# Reading a minibinder's interface, swap by swap

The starting design is a 68-residue minibinder that lays two helices against an archaeal polymerase nucleotidyl transferase domain-containing protein. Every structure and change in binding described here comes from computation, not measurement.

Target sequence, possibly a single domain of the protein: MSLDYFKEEWERRINMLKNARQYLKVIKRVCVNEISAECKVILFGSVARGNYRLDSDVDVLVIVPNIKDEWDRSKISVKLHKAINAWDPFEIHVITPEEYKNWYSKFIDIWEEIT

Starting binder sequence: QPFMSPREGRRLYYRTQREGFLAMAPELRADLERRLASGEAAGDPAAERKLQHDLRTVNDLIPMAQLQ

The binder's first helix presents Arg7, Arg10, Arg11, Arg15 and Arg18 to an acidic patch formed by target Asp55, Asp57, Asp59, Asp88 and Glu91. Farther along, binder Gln17 and Phe21 meet target Trp10. The second helix approaches that tryptophan too, with binder Leu61 and Met64 covering a largely nonpolar helical face that includes target Phe6 and Ile14. The binder's tail ends beside the target loop around Tyr52.

Each mutant is made from the best design so far and compared with it. Its swaps are carried forward only if it improves on that design.

## 1. Gln68 to Arg

Gln68, the binder's last residue, only grazes target Asn51, Tyr52 and Arg53. The predicted outcome of the swap to Arg is a loss of engagement, so Gln stays.

The arginine brushes Asn51 and Tyr52 without gaining a firm partner. Bringing a positive charge near target Arg53 may account for the cost.

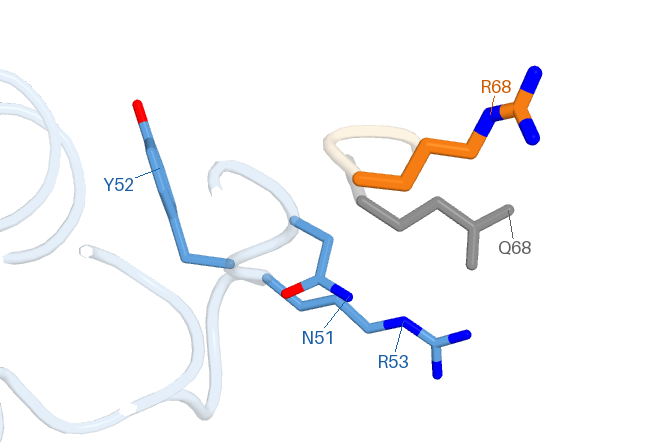
Binder Gln68 to Arg, with the old side chain in gray, the new one in orange, and target Asn51, Tyr52 and Arg53 in blue. These views use one predicted model apiece and draw its polar contacts as dashes; the discussion ignores those that don't recur across predictions.

## 2. Arg7 to His and Arg10 to Asn

In the first helix, binder Arg7 forms salt bridges with target Asp57 and Asp59, and binder Arg10 with Asp88 and Glu91. With these swaps, the binder is predicted to grip the target better, and both are carried forward.

His7 rests against Glu91, Asn10 hydrogen-bonds to Asp88, and binder Arg11 gains a salt bridge to Glu91. Thinning a crowded row of arginines may let the remaining ones pair more effectively, though neither swap can be credited alone.

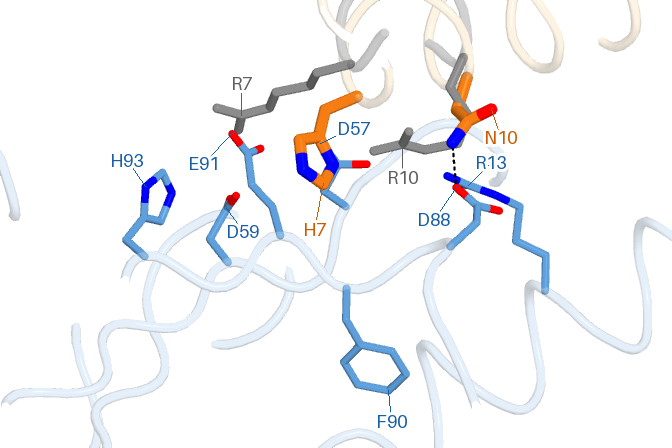
Binder Arg7 to His and Arg10 to Asn, near target Asp57, Asp59, Asp88 and Glu91.

## 3. Arg11 to Tyr and Arg15 to Asn

Binder Arg11 now bridges target Asp57 and Glu91, while Arg15, a helical turn away, lies against target Asp55. Following these swaps, the target is expected to be bound far worse than by the best design so far, and both arginines stay.

The mutant has no reliable placement on the target, so its contacts cannot be read. Removing positive charge opposite an acidic patch is a plausible cause, but this pair does not separate the two positions.

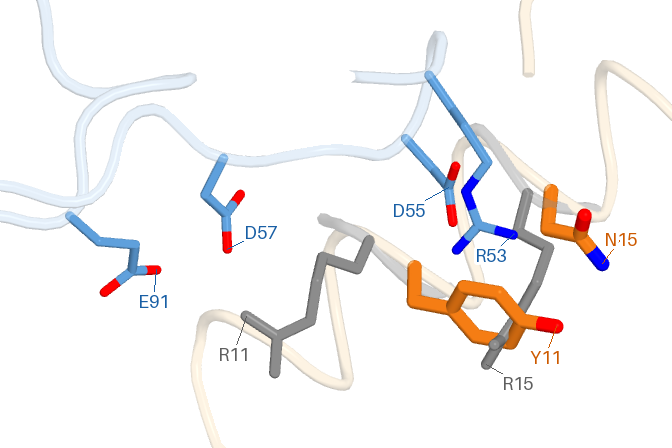
Binder Arg11 to Tyr and Arg15 to Asn, with target Arg53, Asp55, Asp57 and Glu91.

## 4. Leu61 to Phe and Leu67 to Ile

Binder Leu61, in the second helix, nestles among target Leu3, Phe6, Lys7 and Trp10. Leu67, in the tail, touches target Ile14 and Tyr52. In the prediction, this mutant performs far worse than the best design so far and is dropped.

No trustworthy arrangement of the complex emerges. A rigid ring may fit poorly at position 61, although the different branching of isoleucine at 67 could also contribute.

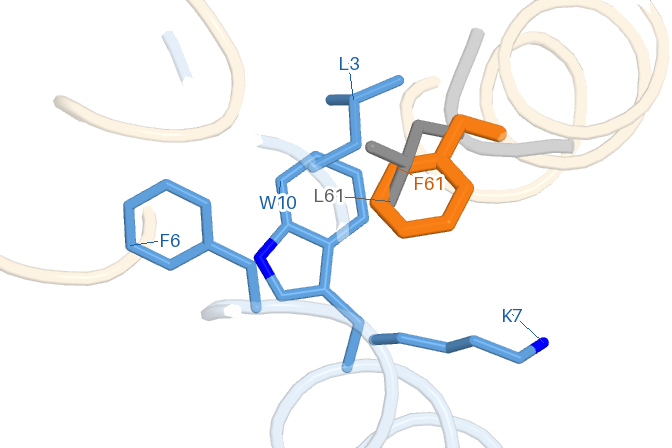
Binder Leu61 to Phe, among target Leu3, Phe6, Lys7 and Trp10.

## 5. Tyr13 to Gln

Tyr13, on the binder's first helix, hydrogen-bonds to target Glu9. With Gln in its place, predicted engagement persists essentially unchanged, and Tyr stays.

Gln13 finds no lasting partner, while binder Tyr14 picks up a hydrogen bond to target Arg12. Either that compensates, or the original bond is worth little, as is common when water can satisfy the same polar groups.

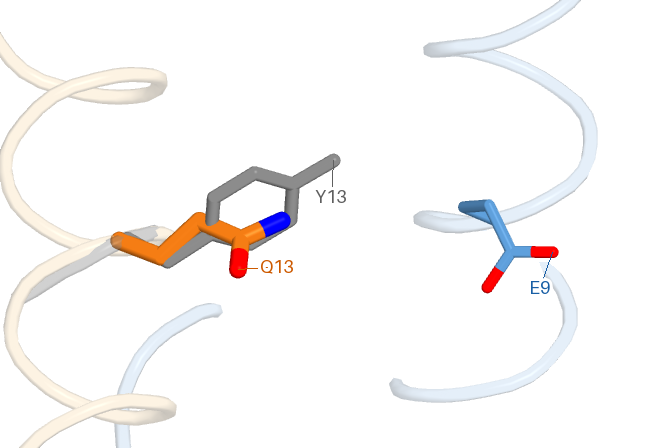
Binder Tyr13 to Gln, shown with target Glu9.

## 6. His7 to Lys and Arg18 to Phe

Binder His7 touches target Glu91. Binder Arg18 lies along target Leu54 and forms a salt bridge with Asp55, despite the nearby positive charge of target Arg53. The computed outcome of these swaps is a large loss of engagement, and neither is kept.

Where the mutant sits is uncertain. Phenylalanine cannot replace the salt bridge, which may matter more than relieving repulsion from Arg53, but Lys7 could share the blame.

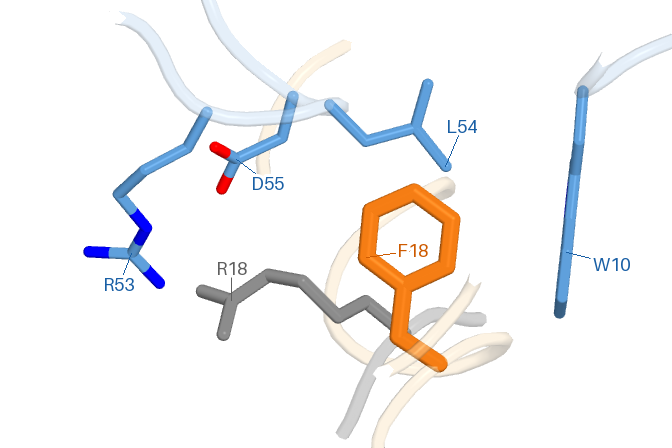
Binder Arg18 to Phe, with target Trp10, Arg53, Leu54 and Asp55.

## 7. Tyr13 to Lys

This swap replaces binder Tyr13, the hydrogen-bond partner of target Glu9, with a flexible, positively charged side chain. With Lys, the binder is predicted to grip the target about the same, so Tyr remains.

The lysine makes no persistent contact, even with Glu9. Since both Gln and Lys give up the hydrogen bond without evident cost, position 13 probably contributes little.

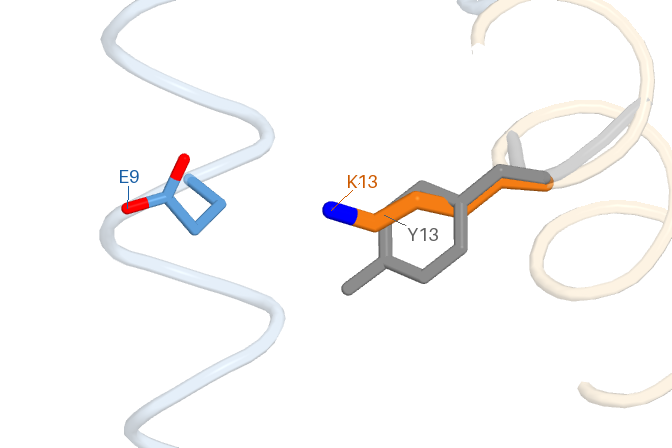
Binder Tyr13 to Lys, shown with target Glu9.

## 8. His7 to Phe

Binder His7 sets its polar ring against Glu91, on a strand of the target. Following the swap to Phe, the target is expected to be bound worse than by the best design so far, and His stays.

Phe7 still touches Glu91, but binder Arg11 loses its salt bridge to that residue, and binder Gln68 loses a hydrogen bond it has been making to target Arg53. A nonpolar ring is probably a poor neighbour for a carboxylate that needs water or a polar partner.

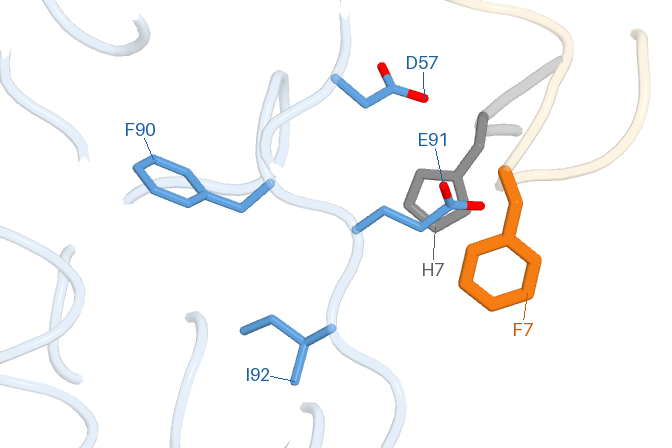
Binder His7 to Phe, beside target Asp57, Phe90, Glu91 and Ile92.

## 9. Gln17 to Met and Gln68 to Phe

Binder Gln17, in the first helix, touches target Phe6 and Trp10 and hydrogen-bonds to the latter. The terminal Gln68 leans on target Arg53 and hydrogen-bonds to it. The double mutant is computed to perform far worse than the best design so far and is set aside.

Met17 retains only Phe6, Phe68 shifts to target Asn51, and binder Asn10 loses its close fit against target Asp88. Neither new side chain can reproduce glutamine's hydrogen bonding, which likely matters, though the cost cannot be divided between them.

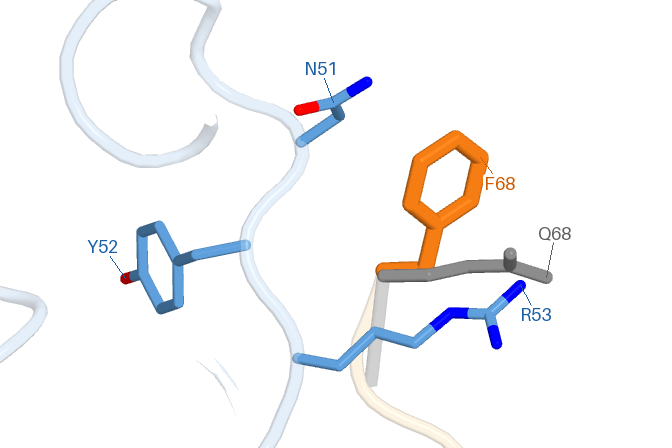
Binder Gln68 to Phe, near target Asn51, Tyr52 and Arg53.

## 10. His53 to Tyr

His53, on the binder's second helix, sits against target Asp4 and hydrogen-bonds to it. Predicted engagement wanes in the Tyr mutant, so His is retained.

Tyrosine makes the same kinds of contact with Asp4, so the contacts do not explain the loss.

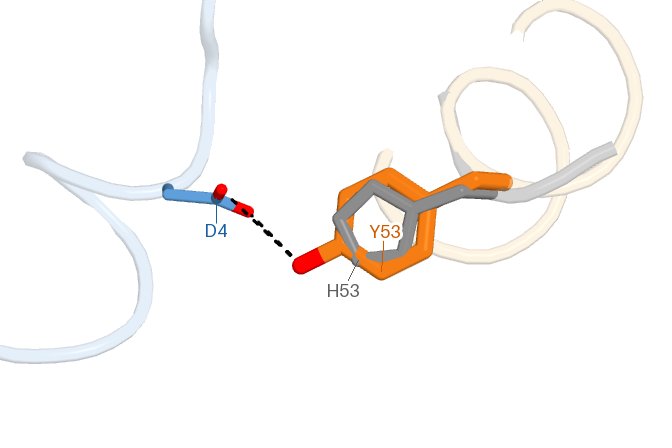
Binder His53 to Tyr, next to target Asp4.

## 11. Leu61 to Met

Binder Leu61 occupies the patch formed by target Leu3, Phe6, Lys7 and Trp10. The predicted outcome of the swap to Met is an improvement in engagement, and Met61 is carried forward alongside His7 and Asn10.

Methionine touches the same residues, and binder Thr57 gains a hydrogen bond to target Asp4. A flexible, unbranched side chain may follow this surface more closely and let the neighbouring helical turn settle.

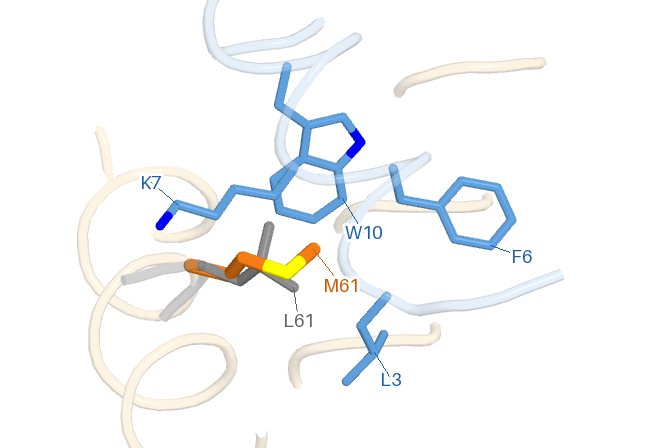
Binder Leu61 to Met, among target Leu3, Phe6, Lys7 and Trp10.

## 12. His7 to Asn

Binder His7 still rests on target Glu91. With Asn here, the modelled binder grips the target about the same, and His stays.

Asn7 touches target Asp57 and hydrogen-bonds to the backbone of target Phe90, while binder Ser5 gains a hydrogen bond to Glu91. Compact polar residues seem to have more than one comparable way of fitting this site.

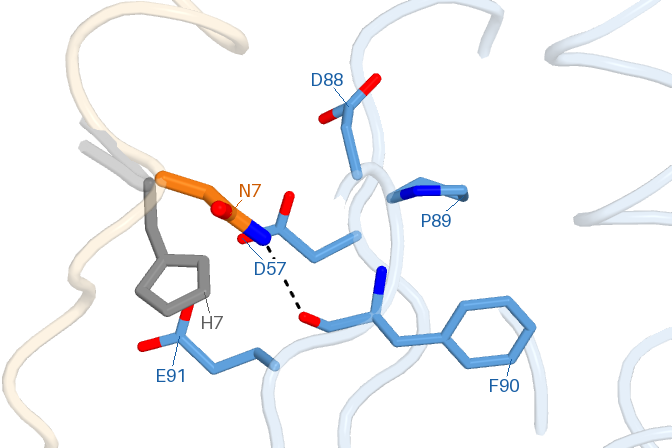
Binder His7 to Asn, with target Asp57, Asp88, Pro89, Phe90 and Glu91.

## 13. Arg18 to Tyr and Met61 to Leu

Binder Arg18 pairs with target Asp55 and touches Leu54, while binder Met61 covers target Leu3, Phe6, Lys7 and Trp10. Following these swaps, the target is predicted to be bound far worse than by the best design so far. Neither is kept.

Leu61 keeps the same neighbours. Tyr18 touches target Trp10, Leu54 and Asp55 but cannot form a salt bridge. Along the first helix, Asn10 loosens against target Asp88, Arg11 loses its bridge to target Glu91, and Tyr13 its bond to target Glu9. Undoing the methionine gain probably explains part of the drop, and losing Arg18 plausibly adds to it.

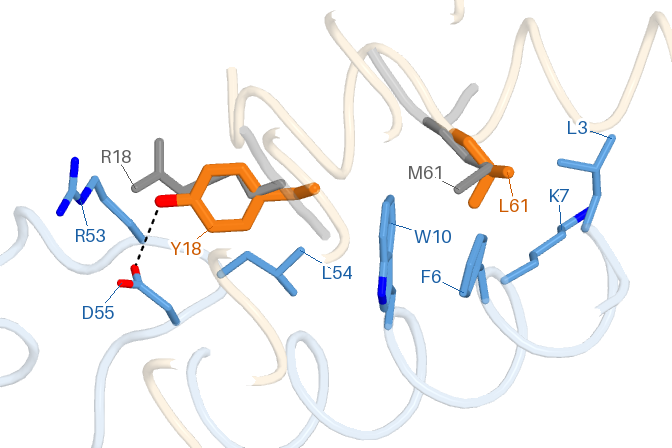
Binder Arg18 to Tyr and Met61 to Leu, with target Leu3, Phe6, Lys7, Trp10, Leu54 and Asp55.

## 14. Arg15 to Ala

Binder Arg15 lies against target Asp55 without forming a salt bridge. The Ala mutant is predicted to perform on par with the best design so far, so Arg remains.

Alanine still reaches Asp55, and binder Gln68 trades its hydrogen bond with target Arg53 for simple contact. The charge at 15 appears dispensable. That points toward Arg11 as the costlier loss in mutant 3, although Asn15 could carry its own penalty.

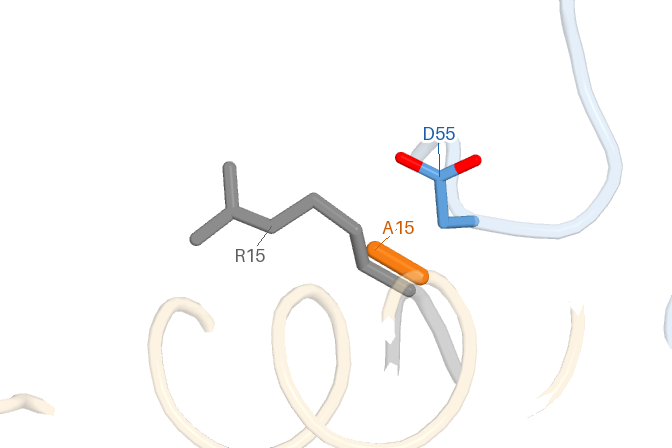
Binder Arg15 to Ala, beside target Asp55.

## 15. Met61 to Gln

Binder Met61 lies among target Leu3, Phe6, Lys7 and Trp10, and glutamine offers similar length with an amide tip. Computed engagement wanes sharply in this mutant, and Met stays.

The binder can no longer be placed with confidence. Burying an amide among largely nonpolar groups probably strips away its water without supplying replacement hydrogen bonds, so reach and flexibility alone seem insufficient.

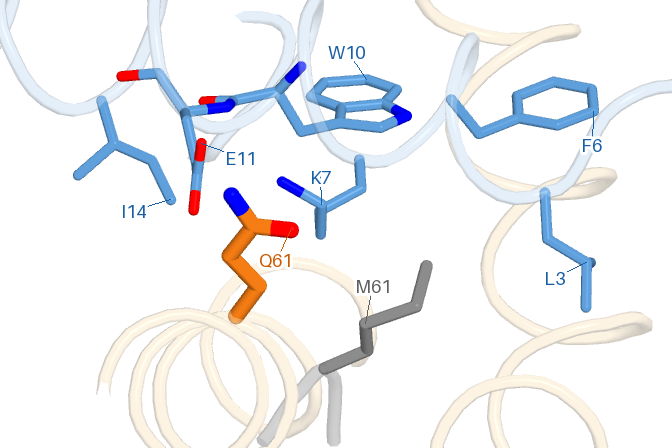
Binder Met61 to Gln, with target Leu3, Phe6, Lys7, Trp10, Glu11 and Ile14.

## 16. Asn10 to Lys

Binder Asn10 touches Asp88, in a target loop, and hydrogen-bonds to it. The predicted outcome of the swap to Lys is no appreciable change, and Asn is retained.

Lys10 stays against Asp88 with neither a hydrogen bond nor a salt bridge. General charge attraction may offset the missing bond, or the position may simply tolerate different polar residues.

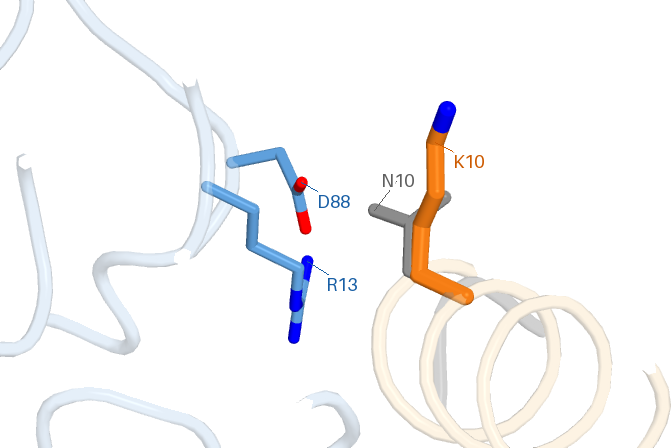
Binder Asn10 to Lys, near target Arg13 and Asp88.

## 17. Arg18 to Ser and Leu67 to Glu

Binder Arg18 contacts target Leu54 and pairs with Asp55, while binder Leu67 lies against target Ile14 and Tyr52. With these swaps, the binder is expected to grip the target worse, and both are dropped.

Ser18 only skims target Trp10 and Leu54, and binder Arg15 takes over the bridge to Asp55. Glu67 moves to target Asn51 and Arg53. Binder Gln68 exchanges its bond to Arg53 for a backbone-to-backbone hydrogen bond with Tyr52, and the backbone of binder Ala65 bonds to Arg53. These gains apparently fall short of what is lost at position 18, position 67 or both.

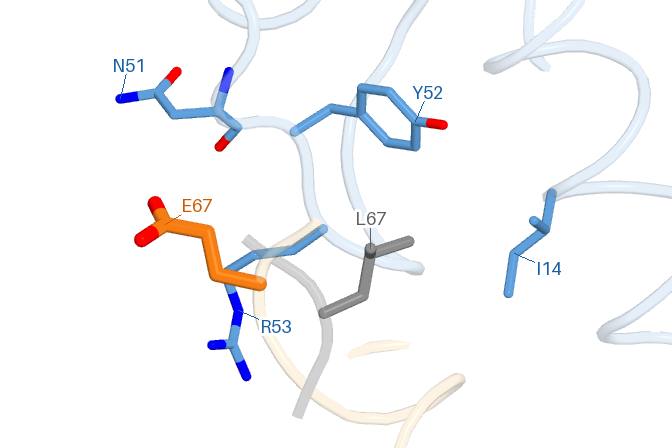
Binder Leu67 to Glu, with target Ile14, Asn51, Tyr52 and Arg53.

## 18. Tyr14 to Leu

Binder Tyr14 spans Trp10 and Arg13 on the target helix and Leu54 and Asp55 on the target loop. Following the swap to Leu, the target is predicted to be bound worse than by the best design so far, so Tyr stays.

Leu14 keeps only Arg13 and Asp55. Binder Asn10 also loosens against target Asp88, and binder Tyr13 loses its bond to target Glu9. The broad ring likely fills a junction that leucine cannot span.

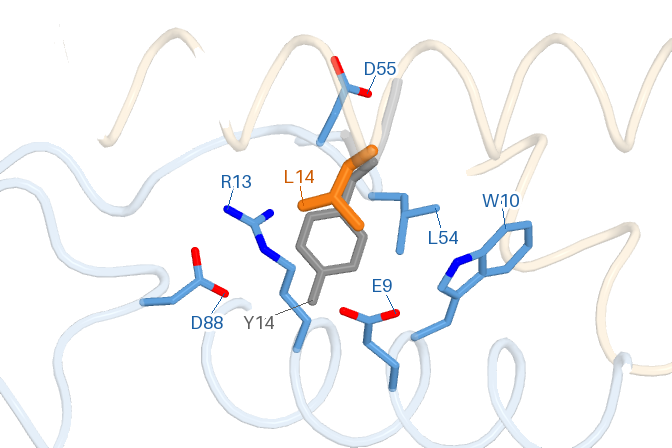
Binder Tyr14 to Leu, with target Glu9, Trp10, Arg13, Leu54, Asp55 and Asp88.

## The final design and what the target wants

The best design overall is mutant 11, which carries Arg7 to His, Arg10 to Asn and Leu61 to Met. It is predicted to bind better than the start, with a confidently modelled interface.

Final binder sequence: QPFMSPHEGNRLYYRTQREGFLAMAPELRADLERRLASGEAAGDPAAERKLQHDLRTVNDMIPMAQLQ

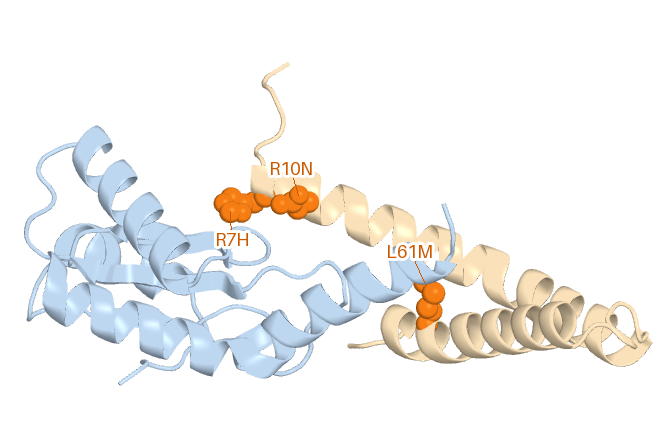
The final complex, with the target in pale blue, the binder in pale orange, and the changed side chains His7, Asn10 and Met61 as orange spheres.

On the target's helical face around Phe6 and Trp10, the predictions favor a flexible, nonpolar residue at binder position 61. Met outperforms Leu, while Gln fares very poorly, as does Phe in a double swap. They also favor Tyr over Leu at binder position 14, and His over Tyr at 53. Binder Gln17 and Leu67 look worth preserving, though that evidence comes only from paired swaps.

At the acidic patch, the predictions favor well-placed charge over sheer quantity. Binder Arg11 pairs with target Asp57 and Glu91, and binder Arg18 with Asp55. Every mutant replacing either loses ground, although each also carries another swap. Binder position 7 suits a compact polar residue such as His or Asn, while 10, 13 and 15 tolerate the single swaps tried.

The predicted liabilities to avoid are a polar side chain at binder position 61, a nonpolar ring beside target Glu91, arginine at the binder's end near target Arg53, and probably the loss of the salt bridges from binder positions 11 and 18.